Q: The target is the bacterial large ribosomal subunit protein uL29: MSPADLRIKEREVREEIFRLRLKLRTNQLDNPANYRKARRELARLLTVLRQKELKPGGAEARTSDEAAG

The starting minibinder is: PSAKEQLNDILEDFMDEADEATSKDEAKALYEEFKAEAREILKNADPSEEGAEELAELKIIQGEIELDMGIEEIELQQ

Structure prediction before any mutation:
């Protein structure tokens, strides 16, 4: 899974969290666990993205090495 | 229990406690306690267990992100 794919999923999960929050605050959400699960998923996505930024051997380094070839 | 199992457990405990926190200061204190517990687990870990230090760093990152999201939720409920 690429960082670009993770960023797309991040946006989708953030939109879902917004909708679930509105339902929760207006007492329209029957299962509050869904809101917590969505928040946990976002946190895991952000953790993976941060970990990939800390690994210096990412795709950018490979692109330079291949061009030098 | 392994250090990795202990690290998973303390993160789950922190997240459960932080969900019930009603102030930013309370949530931050819970996170600092969680980090201290993670460091103690690493100090007492079996030297033959590989990857415990890396898992602890990952759990600390996840905990920080959960803390930030929890603080935002507290502010929105006010």
């Amino acid at each position: 899974m690429s960082p670009a794919d993770l960023r797309i999923k991040e946006r989708e999960v953030r939109e879902e969290i917004f909708r679930l929050r509105l339902k929760l605050r207006t007492n329209q959400l029957d299962n509050p666990a869904n809101y917590r699960k969505a928040r946990r998923e976002l946190a895991r996505l952000l953790t993976v993205l941060r970990q990939k930024e800390l690994k210096p051997g990412g795709a950018e380094a490979r692109t330079s090495d291949e061009a030098a070839g | 229990p392994s250090a990795k199992e202990q690290l998973n457990d303390i993160l789950e405990d922190f997240m459960d406690e932080a969900d019930e926190a009603t102030s930013k200061d309370e949530a931050k204190a819970l996170y600092e306690e969680f980090k201290a517990e993670a460091r103690e687990i690493l100090k007492n870990a079996d030297p033959s267990e590989e990857g415990a230090e890396e898992l602890a760093e990952l759990k600390i990152i996840q905990g920080e992100i959960e803390l930030d999201m929890g603080i935002e939720e507290i502010e929105l409920q006010q």

A: Every structure and outcome here is a computed prediction, with no experimental confirmation.

Q: Assess whether the first step, E12D, D19A, E64R and Q77I, damages binding.

A: It does; predicted binding suffers. Binder Asp19 and Glu64 originally form salt bridges with target Arg39 and Arg50. Removing both acids plausibly hurts, but the variant has no reliable pose to inspect.

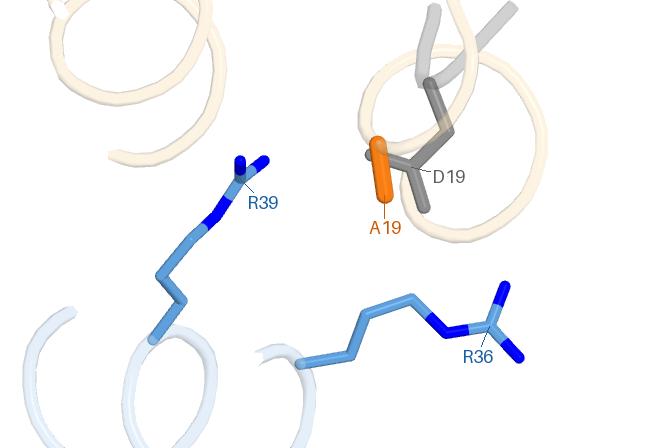
D19A is shown with the old side chain gray, the new one orange, and target Arg36 and Arg39 blue. Only one of the repeated predictions is pictured each time, with dashes for its possible hydrogen bonds; the discussion ignores those that don't recur across predictions.

Q: Tell me whether the I61W, L76A variant gains or loses affinity.

A: It loses predicted affinity. Binder Ile61 rests against target Thr47 and Arg50, while Leu76 only grazes the target. Tryptophan may be too bulky, though the variant's placement is uncertain.

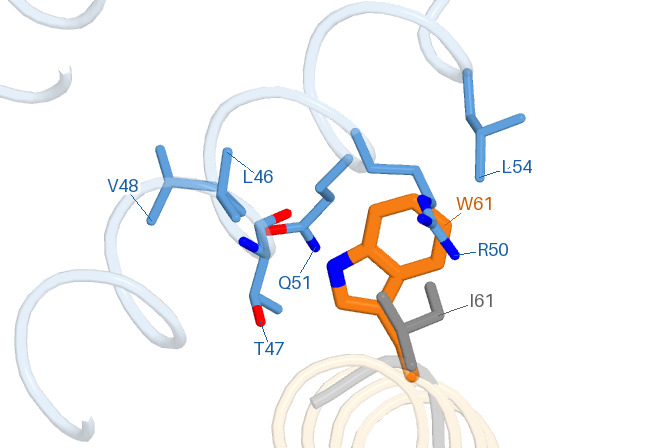
I61W is overlaid on the earlier pose near target Thr47 and Arg50.

Q: Does combining E12K, E64V, E66K and E73Q enhance binding?

A: No, it sharply reduces predicted binding, leaving no dependable pose. Four acids disappear, including the partners of target Arg50 and Tyr35, and the arginine-rich surface probably repels the added lysines.

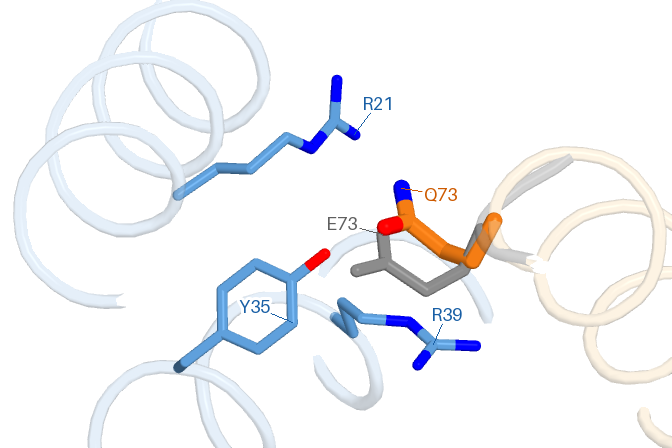
E73Q is overlaid on the earlier pose near target Arg21, Tyr35 and Arg39.

Q: Which direction does affinity move with L58H, I65L, M69E and E73L?

A: Downward, in the prediction. Binder Met69 lies against target Arg39, Leu42 and Ala43, where burying a charge may be costly, and binder Leu73 cannot keep the hydrogen bond to target Tyr35. The new pose is unresolved, and no single mutation can be blamed.

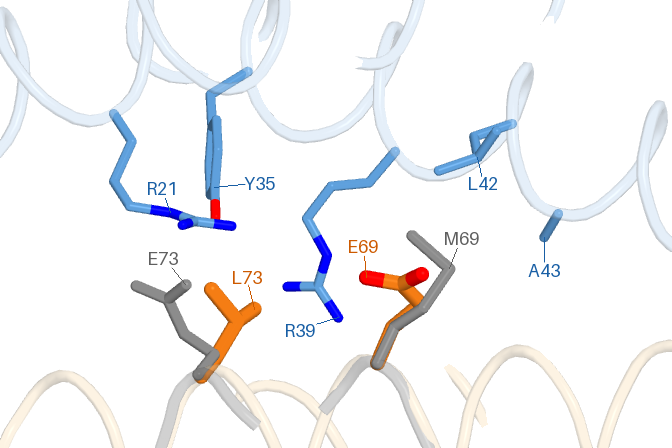
M69E and E73L are overlaid on the earlier pose near target Tyr35, Arg39 and Leu42.

Q: Give me a call on M15F with E66Y: keep, cut, or indifferent?

A: Keep; predicted binding improves, and this becomes the parent sequence. Binder Phe15 leans on target Arg40, as methionine does. Binder Tyr66 retains the glutamate's contact with target Ala43, adds packing against Arg39 and Arg40, and hydrogen-bonds to Arg39. Aromatic rings suit arginine's flat end, so either mutation could contribute. Binder Lys59 also gains hydrogen bonds to the target backbone at Glu66 and Ala67.

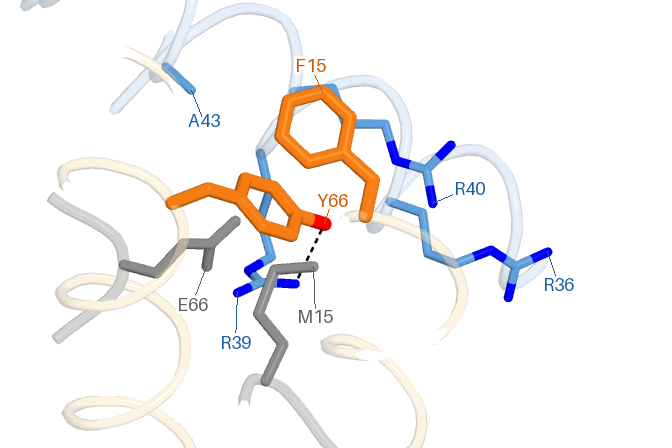
E66Y and M15F appear with target Arg39, Arg40 and Ala43.

Q: Assess whether E64K damages binding.

A: It doesn't; modelled binding is about the same. The salt bridge to target Arg50 goes, as does binder Lys59's bond to target Glu66, so both seem dispensable. The parent sequence retains Glu64.

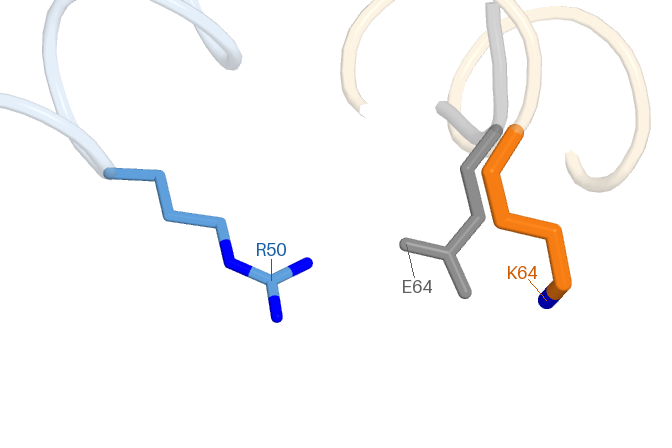
E64K appears with target Arg50.

Q: Does the I65Q, Y66H variant gain or lose affinity?

A: It loses a great deal of predicted affinity and cannot be placed reliably. Binder Ile65 nestles among target Ala43, Leu46, Thr47 and Arg50, a patch that probably disfavors polar glutamine. Histidine may also lack tyrosine's reach toward target Arg39.

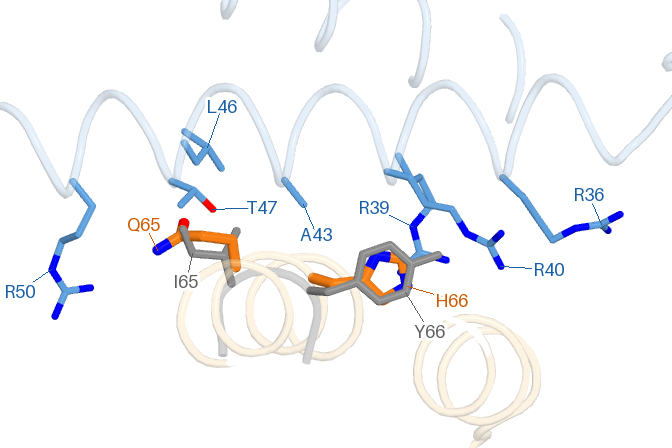
I65Q and Y66H appear with target Arg39, Ala43, Leu46 and Thr47.

Q: Does E64L enhance binding?

A: No, it reduces computed binding. Leucine only brushes target Arg50, and binder Lys59 loses its bond to target Glu66. Since E64K gives up the same bonds harmlessly, this position may simply prefer a polar side chain.

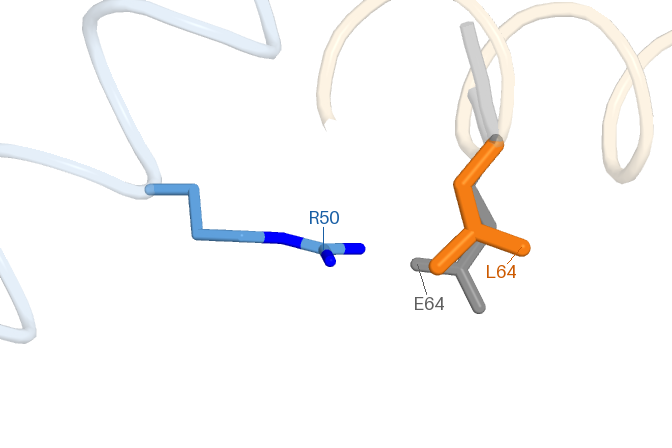
E64L appears with target Arg50.

Q: Which way does affinity move with N8K, F15H, E73Y and Q77M?

A: Steeply downward, by prediction, with no trustworthy pose. In the parent sequence, Phe15 contacts target Arg40, and binder Glu73 bonds to target Tyr35 and Arg39. Disturbing these while making the binder more positive may explain the drop.

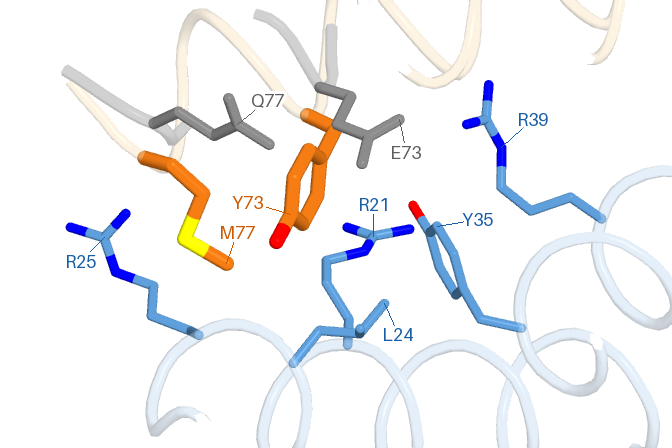
E73Y and Q77M appear with target Arg25, Tyr35 and Arg39.

Q: Keep, cut, or indifferent on D9A, S23E, L55Q and L58A?

A: Keep; predicted binding improves, and all four join the parent sequence. Binder residue 55 trades packing against target Glu66 for a hydrogen bond to the backbone of target Arg62. Binder Ala58 makes less contact than leucine, Lys59 loses its backbone bonds, and Ala9 and Glu23 have no lasting partners. These contacts don't clearly explain the gain.

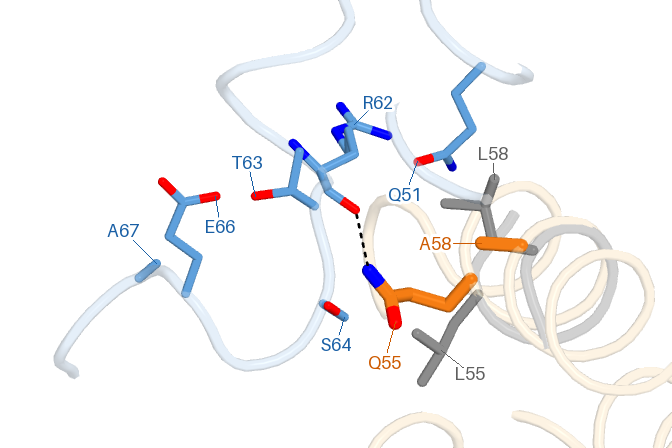
L58A and L55Q appear with target Gln51, Arg62, Glu66 and Ala67.

Q: Assess whether D16F damages binding.

A: It does; modelled binding suffers. Asp16, on the binder's first helix, forms a salt bridge with target Arg40, which phenylalanine hardly reaches. Binder Asp19 also loses its packing against target Arg36. Charge pairing seems more useful here than a ring.

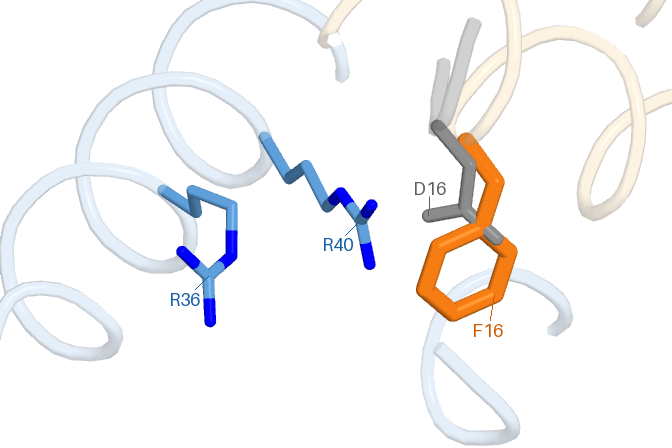
D16F appears with target Arg36 and Arg40.

Q: Tell me whether the E50P, A58N, Y66K, E73L variant gains or loses affinity.

A: It loses heavily in the prediction, and its pose is uncertain. Lysine would put a positive charge beside target Arg39 and Arg40, while leucine cannot reproduce binder Glu73's bonds to target Arg21 and Tyr35. Either could contribute.

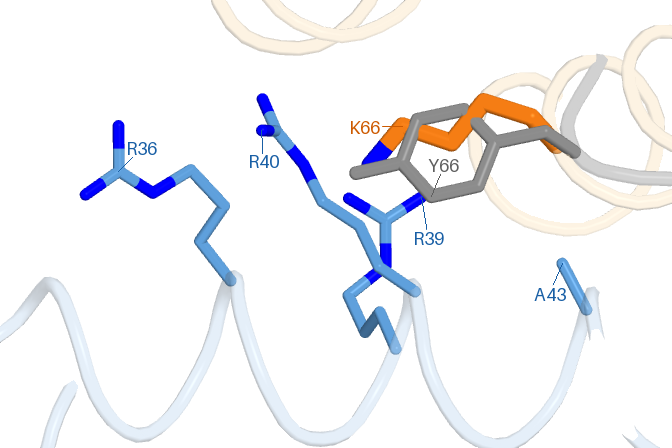
Y66K is overlaid on the earlier pose near target Arg39 and Arg40.

Q: Does I61T with Q62E enhance binding?

A: No, it reduces predicted binding. Binder Thr61 holds on to target Thr47 but lets go of Arg50, and binder residue 62 shifts from target Thr47 to Arg44 while staying against Ala43. Reduced hydrophobic packing is one possible cause.

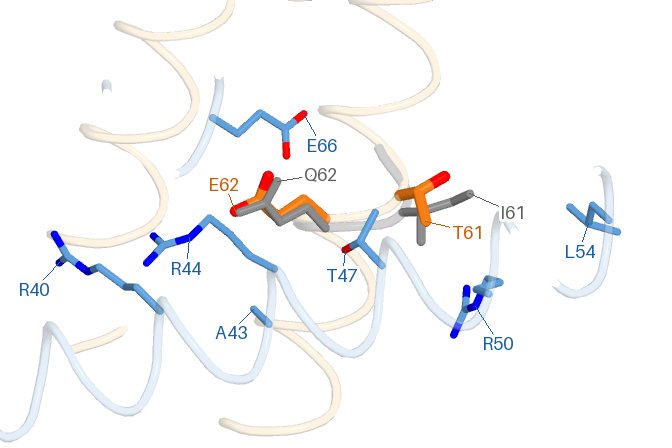
Q62E and I61T appear with target Arg44, Thr47 and Arg50.

Q: Where does affinity move when K43A and G51H accompany I61T and Q62E?

A: Downward from the parent sequence, as computed. Neither added mutation makes a steady contact. This time binder Thr61 keeps target Arg50 and binder Glu62 keeps target Thr47, so losing those contacts cannot explain both steps. The shared pair seems unfavorable, though neither member is isolated.

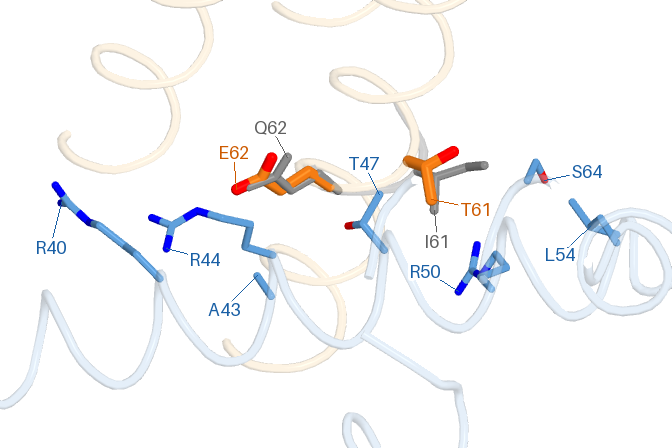
Q62E and I61T appear with target Ala43, Arg44, Thr47 and Arg50.

Q: Give me a call on N8H, E50V, E64M and Y66R.

A: Cut; predicted binding worsens greatly, and no clear pose emerges. Replacing binder Tyr66 with arginine beside target Arg39 and Arg40, while removing two acids, probably creates repulsion.

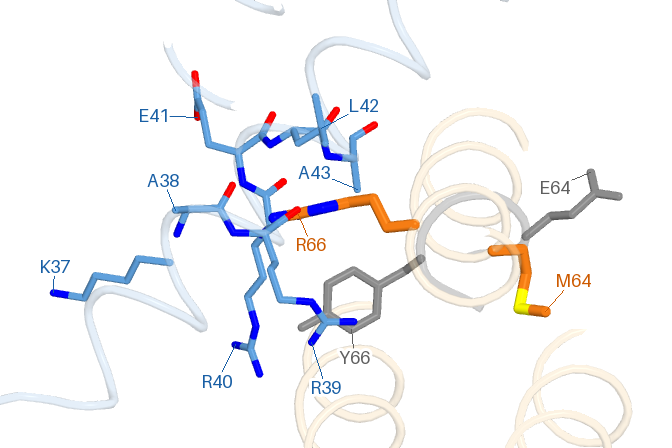
Y66R and E64M are overlaid on the earlier pose, with target Arg39, Arg40 and Ala43.

Q: Assess whether Q77N damages binding.

A: It doesn't; predicted binding improves, and Asn77 enters the parent sequence. Near the end of the binder's third helix, glutamine merely skims target Arg25, whereas asparagine hydrogen-bonds to both Arg21 and Arg25. The shorter side chain may position its amide better. Elsewhere, binder Glu54 gains contact with target Thr63, and binder Ala58 and Lys59 with target Ala67.

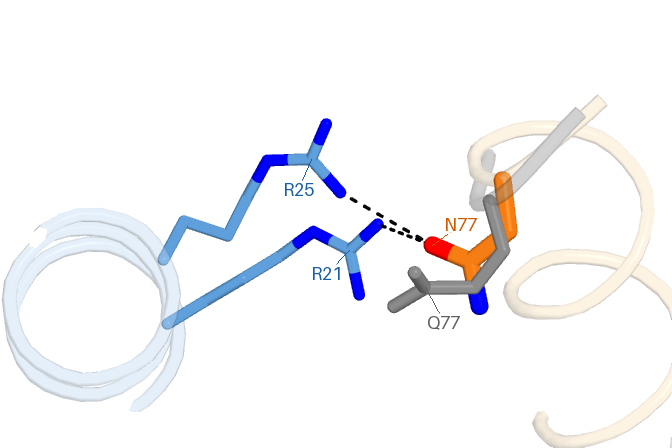
Q77N appears with target Arg21 and Arg25.

Q: Does the D19S variant gain or lose affinity?

A: It loses substantially in predicted affinity. Binder Asp19 lies against target Arg36 and forms salt bridges with Arg39 and Arg40. Serine only grazes target Arg36 and Arg39, and the new contacts of binder Glu54, Ala58 and Lys59 vanish too. A negative charge in this arginine cluster appears to anchor the interface.

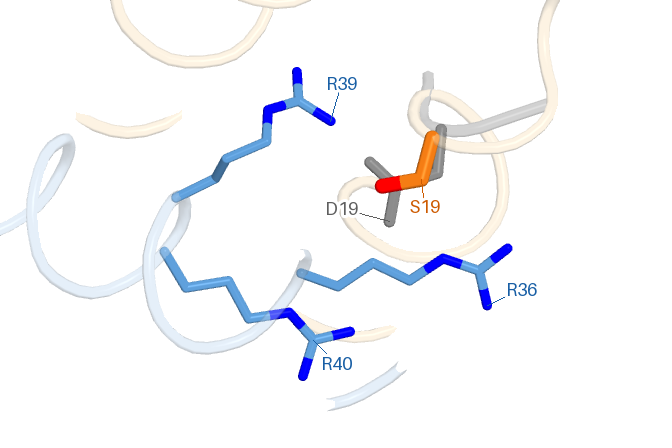
D19S appears with target Arg36, Arg39 and Arg40.

Q: Which design is best overall?

A: The one carrying D9A, M15F, S23E, L55Q, L58A, E66Y and Q77N, predicted to bind far better than the start and with a confidently modelled interface: PSAKEQLNAILEDFFDEADEATEKDEAKALYEEFKAEAREILKNADPSEEGAEEQAEAKIIQGEIYLDMGIEEIELNQ

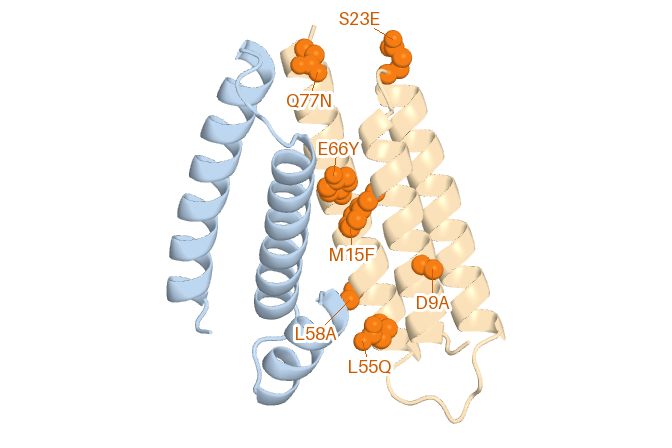
The final complex shows the target pale blue, the binder pale orange, and the changed side chains as orange spheres.

Q: What does this target want from a binder?

A: The predictions favor acids and aromatics facing its arginines. On the binder's first helix, that means Phe15 and Asp16 at target Arg40, and especially Asp19 between target Arg39 and Arg40.

On the third helix, they favor hydrophobic Ile61, Ile65 and Met69 along the target's Leu42, Ala43, Leu46 and Thr47. Beside them, binder Tyr66 engages target Arg39, binder Glu73 bonds to target Arg21, Tyr35 and Arg39, and the short amide of binder Asn77 meets target Arg21 and Arg25. Binder position 64 accepts glutamate or lysine but fares worse with leucine.

They disfavor removing the acids at binder positions 16, 19 and 73, putting a positive charge at 66, or making the hydrophobic strip polar. Only positions 16, 19, 64 and 77 are tested alone, so the other preferences are inferred from grouped mutations.